# Side-chain swaps in a nanobody against a bacterial STAS domain-containing protein

Our target is a bacterial STAS domain-containing protein: MVSITCEEHDGVIVMSVDGEFFLDSIDYAEEMWKKQVAKRPKVIGINCKNIKFVDSSAIGILVKFLHSAMRAHIEMIIYDLSGTILNVFKTAKLGNFFNIMNGKQFEKIYLQQGRRGPHKK

Our starting nanobody, numbered straight along its chain, is: QVQLVESGGGLVQAGGSLRLSCAASGFTDSIKIMGWYRQAPGKEREFVAAINTIEGYTYYADSVKGRFTISRDNAKNTVYLQMNSLKPEDTAVYYCAVNRNNLFRHAEVYDYWGQGTQVTVSS

Every structure and every effect on binding here comes from a model's predictions, and none has been measured.

## Y59->M and N101->A

We begin with Y59->M in CDR2 and N101->A in CDR3, and the variant ranks far worse than the start. Originally, Y59 rests against target H73, while N101 only grazes target N99. After the swaps, the model cannot place the nanobody reliably. Losing the aromatic ring is a plausible cause, but we cannot separate the two changes.

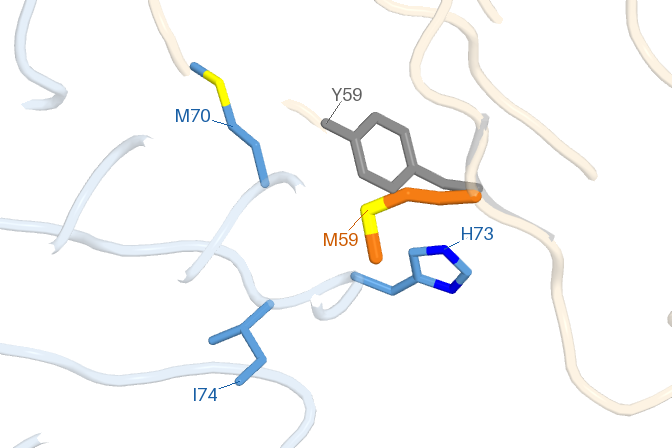
Y59->M is overlaid on the earlier pose near target M70, H73 and I74, with the old side chain gray, the new one orange and target residues blue. The close-ups each come from a single predicted structure, whose polar contacts are dashed; only those that persist from model to model count as bonds in the text.

## L103->I and F104->Q

Together, L103->I and F104->Q in CDR3 are predicted to destabilize the complex severely. L103 normally lies against target E75, I77 and N99, and F104 touches target E75 and hydrogen-bonds to it through its own backbone. The variant has no dependable placement. Perhaps isoleucine's earlier branch fits poorly, or polar glutamine cannot replace a flat ring.

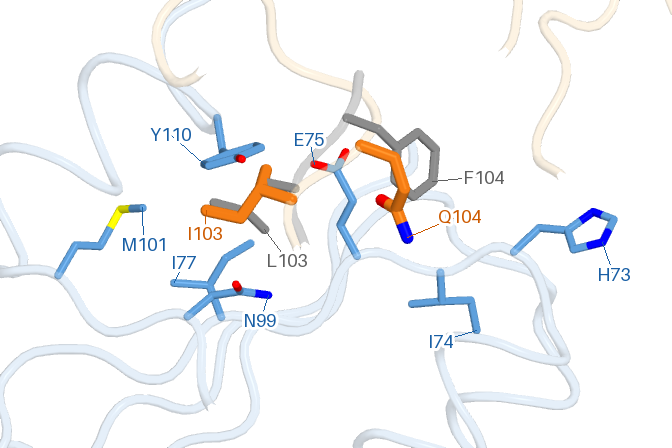
L103->I and F104->Q are superimposed on the earlier pose, near target E75, I77 and N99.

## L103->W and R105->K

With L103->W and R105->K, computed binding drops sharply. Look at what R105 does in the starting design: it hydrogen-bonds to the backbone of target K42 and H73, and makes both a salt bridge and a backbone hydrogen bond with target E75. Lysine may not sustain that network, and tryptophan may crowd the leucine site, but the new complex is too uncertain to tell.

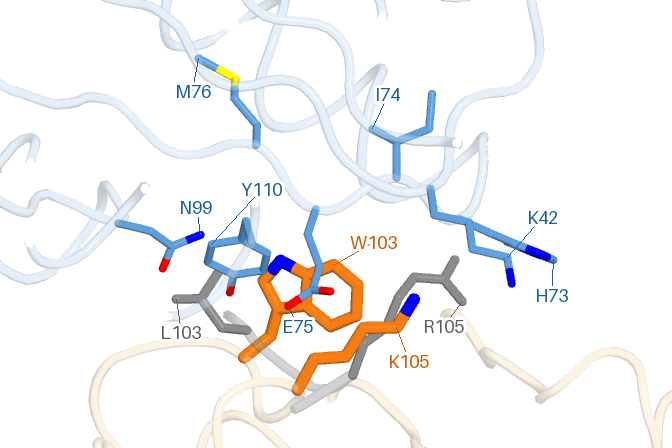
L103->W and R105->K appear on the earlier pose with target K42, H73, E75 and N99.

## R105->Y and H106->M

Next come R105->Y and H106->M, which rank far below the start. These swaps remove the charge facing target E75 and the histidine ring that leans on target I109 and Y110. Either loss could matter, and no convincing arrangement emerges to show new contacts.

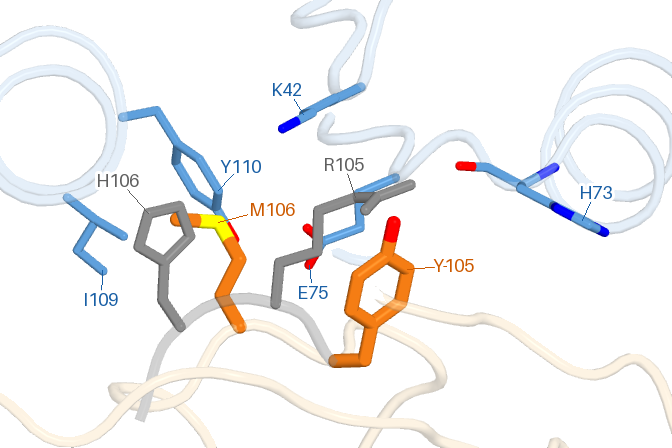
R105->Y and H106->M are set onto the earlier pose beside target E75, I109 and Y110.

## Y57->W and Y59->N

In CDR2, Y57->W and Y59->N send computed binding steeply down. The original tyrosines cover neighboring patches, Y57 on the target's helical M70 and R71, and Y59 on its H73. Enlarging one ring while removing the other may spoil that fit, though the model offers no trustworthy structure to check. The start remains the best design so far.

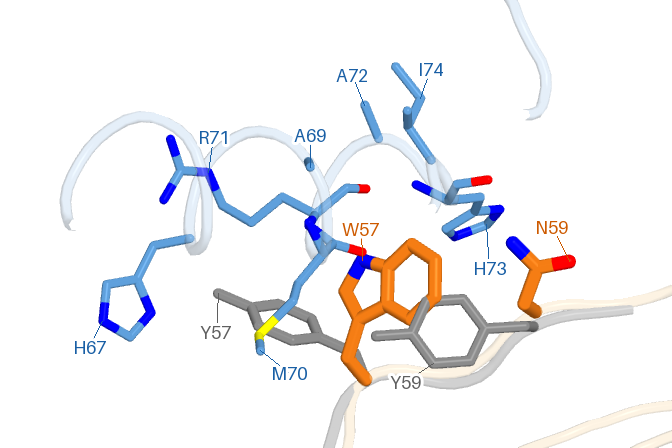
Y57->W and Y59->N are overlaid on the earlier pose near target M70, R71 and H73.

## F104->W and V109->T

The CDR3 pair F104->W and V109->T is predicted to stabilize the complex. W104 keeps the contact and backbone hydrogen bond with target E75, and its larger ring also reaches target H73 and I74. Binder V109 only brushes target I109 and Y110, whereas threonine settles against that isoleucine. Fuller packing probably explains the gain, although neither swap is tested alone. We carry both forward.

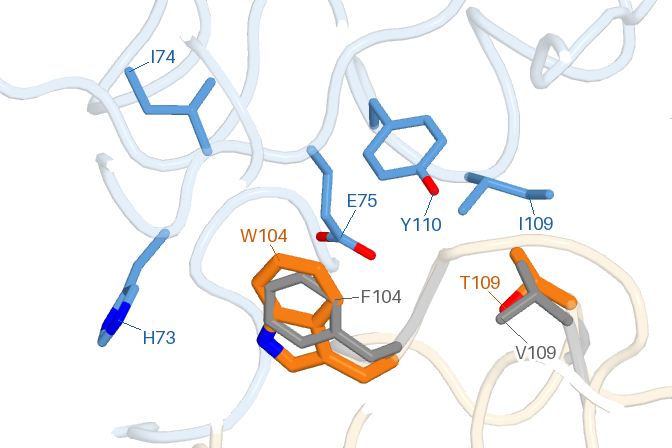
F104->W and V109->T are shown with target H73, I74, E75, I109 and Y110.

## Y59->G and N102->S

Adding Y59->G and N102->S gives a variant that ranks far worse than the best design so far. Glycine leaves no side chain to meet target H73, and it makes the backbone more flexible. N102 hydrogen-bonds to target N99 through its backbone, which serine could in principle do too. With the nanobody's position unresolved, chemistry alone points toward the glycine.

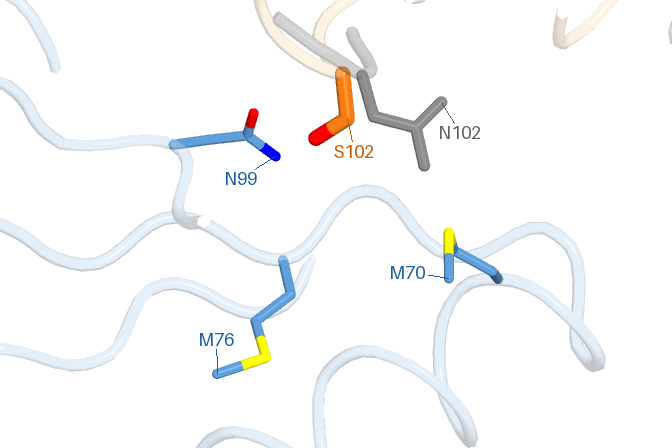
N102->S is placed on the earlier pose with target M70, M76 and N99.

## R105->K

By itself, R105->K is predicted to destabilize the complex greatly. The positive charge remains, yet the model no longer finds a clear binding arrangement. Arginine's flat guanidinium group can donate hydrogen bonds across a wider span than lysine's single amino group. We can infer that joining target K42, H73 and E75 takes that geometry as well as charge.

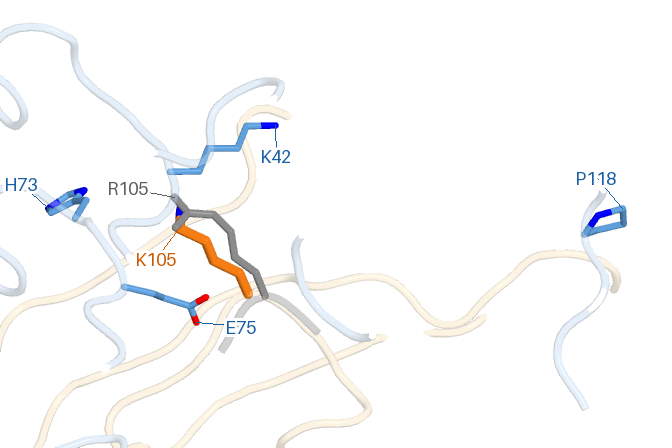
R105->K is shown with target K42, H73, E75 and P118.

## N102->S

N102->S alone leaves computed binding about level. Serine keeps the backbone hydrogen bond to target N99 and adds another bond to that residue, while binder E55 gains one to target H67. Extra hydrogen bonds need not help, perhaps because these polar groups are equally content in water. The result also suggests that Y59->G drives the loss when the two are paired. We keep N102.

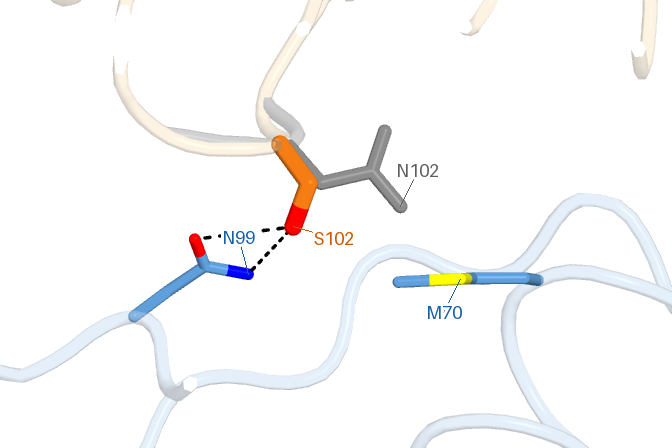
N102->S appears beside target M70 and N99.

## Y59->D and R105->H

The variant with Y59->D and R105->H ranks far worse. H105 still hydrogen-bonds to target E75, but the salt bridge and the bonds to the backbone of target K42 and H73 disappear. D59 leaves target H73 and merely skims target K42.

The whole nanobody shifts. Its K32 and N102 lose their hydrogen bonds to target N96 and N99, and its Y57 slides from target M70 to H73. A new bond from binder H106 to the backbone of target I109 apparently cannot compensate.

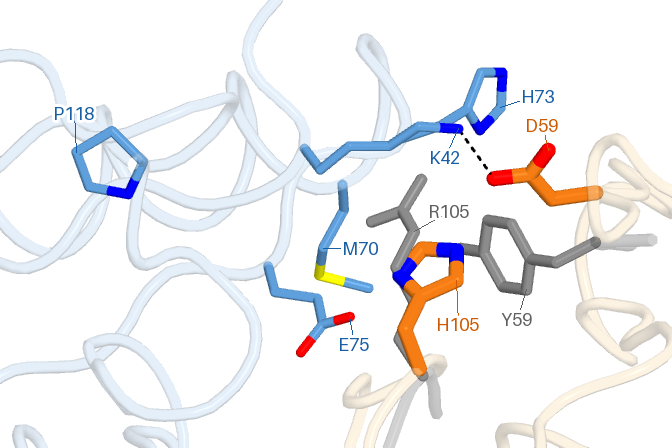
Y59->D and R105->H are shown with target K42, M70, H73 and E75.

## N102->Y and A107->P

With N102->Y and A107->P, computed binding goes up. Y102 preserves the backbone hydrogen bond to target N99 and lies against target M70, whose sulfur-containing side chain suits an aromatic partner. Binder Y59 also gains a hydrogen bond to that methionine's backbone. Neither alanine nor proline at binder position 107 makes a lasting target contact, though proline might stiffen CDR3. We cannot divide the credit, and both swaps join the best design so far.

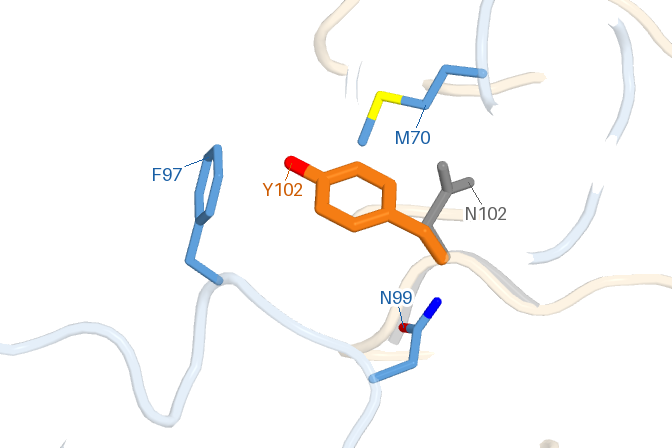
N102->Y is shown near target M70, F97 and N99.

## R105->D and E108->I

A large predicted destabilization follows R105->D and E108->I. Aspartate puts a negative charge where arginine pairs with target E75, so repulsion is a reasonable suspicion. Binder E108 ordinarily touches target I109. Whether isoleucine could do so is unknown, because the modelled complex is unreliable.

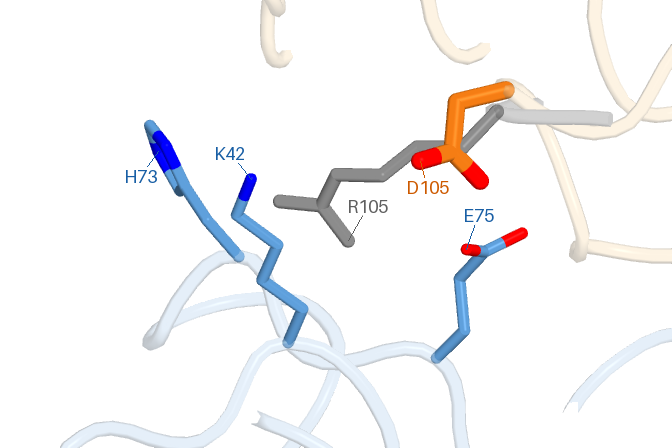
R105->D is overlaid on the earlier pose beside target K42, H73 and E75.

## Y102->D

The single swap Y102->D ranks worse. The backbone hydrogen bond to target N99 survives, but the contact with target M70 goes. Binder Y59 also loses its bond to that methionine, and W104 loses touch with target I74. Since P107 is still present, this supports a contribution from the tyrosine itself, probably through nonpolar surface that a short, charged aspartate lacks.

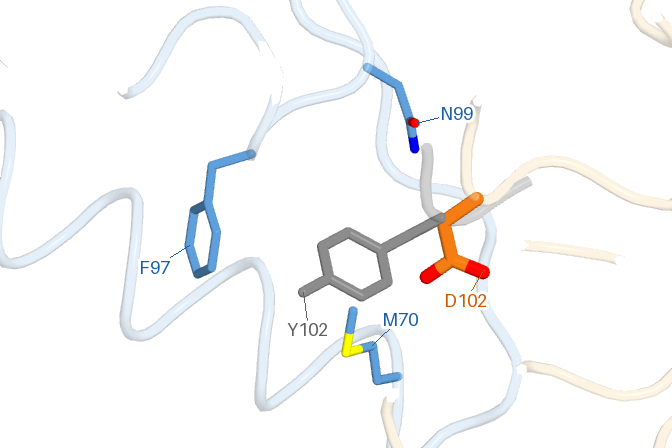
Y102->D appears with target M70, F97 and N99.

## N52->Y

Back in CDR2, N52->Y lowers computed binding by a wide margin. The asparagine scarcely reaches target M70, whereas tyrosine presses against it, as binder E55 now does too. Meanwhile, binder W104 loses its contact with target I74. These changes do not readily explain so large a fall, though a bulky ring might disturb an already occupied patch.

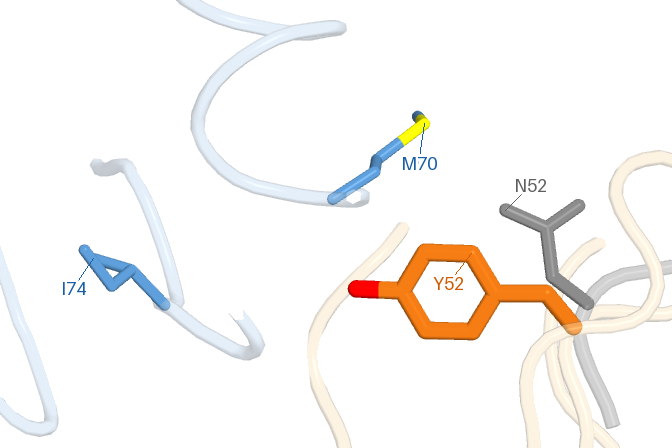
N52->Y is shown beside target M70 and I74.

## R105->L and T109->R

Combining R105->L with T109->R is predicted to destabilize the complex heavily. Leucine's side chain offers neither charge for target E75 nor hydrogen bonds for the target backbone. The other swap puts a long, charged residue where threonine meets target I109. Both could hurt, and the model settles on no credible placement.

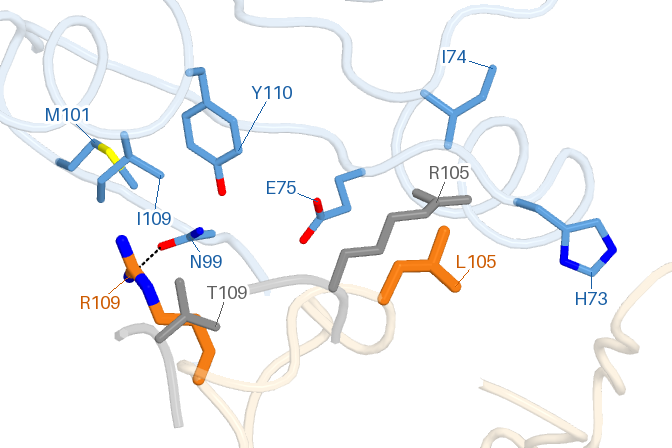
R105->L and T109->R appear with target H73, E75, I109 and Y110.

## T58->I and R105->F

T58->I with R105->F ranks far below the best design so far. Binder T58 makes only a glancing contact with target H73, so suspicion falls mainly on losing the arginine's polar network, which phenylalanine cannot rebuild. That remains an inference, since the swaps come together and the resulting structure is uncertain.

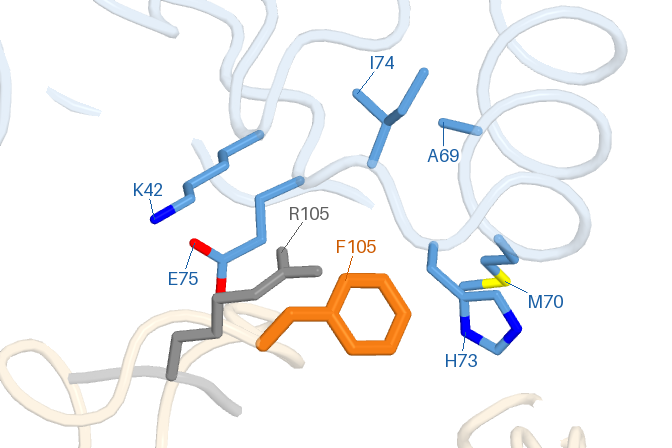
R105->F is shown near target K42, H73 and E75.

## N101->L

With N101->L in CDR3, the variant ranks better. Where asparagine hardly meets target N99, leucine rests against it. Even a polar target residue offers surface for packing, and leucine may cover it without the cost of burying an amide of its own. This swap stands alone, so it earns the credit, and we keep it.

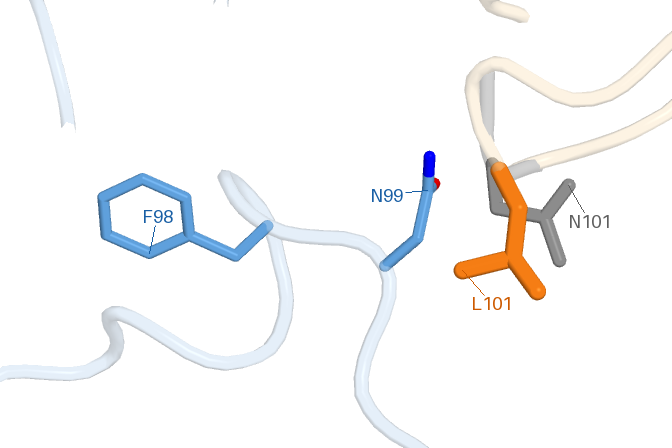
N101->L is shown beside target F98 and N99.

## The design with N101->L, N102->Y, F104->W, A107->P and V109->T

The best design overall ranks far better than the start and has a confidently predicted interface. Its sequence is: QVQLVESGGGLVQAGGSLRLSCAASGFTDSIKIMGWYRQAPGKEREFVAAINTIEGYTYYADSVKGRFTISRDNAKNTVYLQMNSLKPEDTAVYYCAVNRLYLWRHPETYDYWGQGTQVTVSS

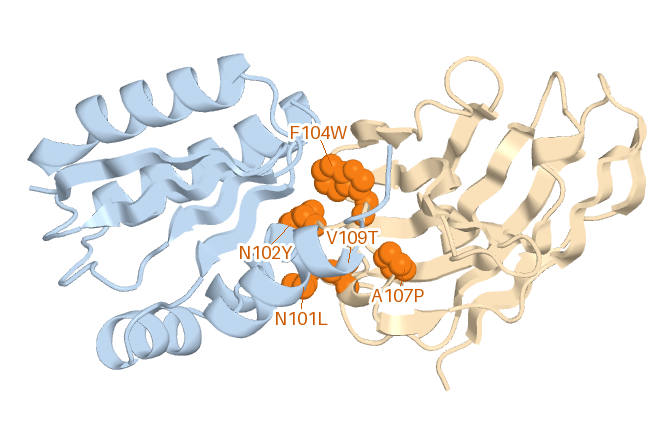
The whole final complex shows the target in pale blue and the binder in pale orange, with side chains that differ from the start as orange spheres.

So what does this target want? The predictions favor a CDR3 lying along the target strand that holds E75 and I77, with arginine at binder position 105 linking target E75 to the backbone of target K42 and H73. Every variant replacing that arginine ranks far worse, although only lysine is tested alone.

Around it, the predictions favor nonpolar and aromatic surface that preserves the backbone hydrogen bonds: binder L101 against target N99, Y102 against target M70, and W104 across target H73, I74 and E75. The evidence for W104 is shared with T109, and P107 has no demonstrated benefit of its own. Binder L103, H106, Y57 and Y59 are best retained, with the caveat that they change only in pairs, and K32 supplies a hydrogen bond to the backbone of target N96.

What the predictions disfavor in the binder is treating R105 as just a charge, stripping the ring from position 59, putting aspartate at 102, or adding tyrosine at 52. An extra contact is promising mainly when the existing ones survive it.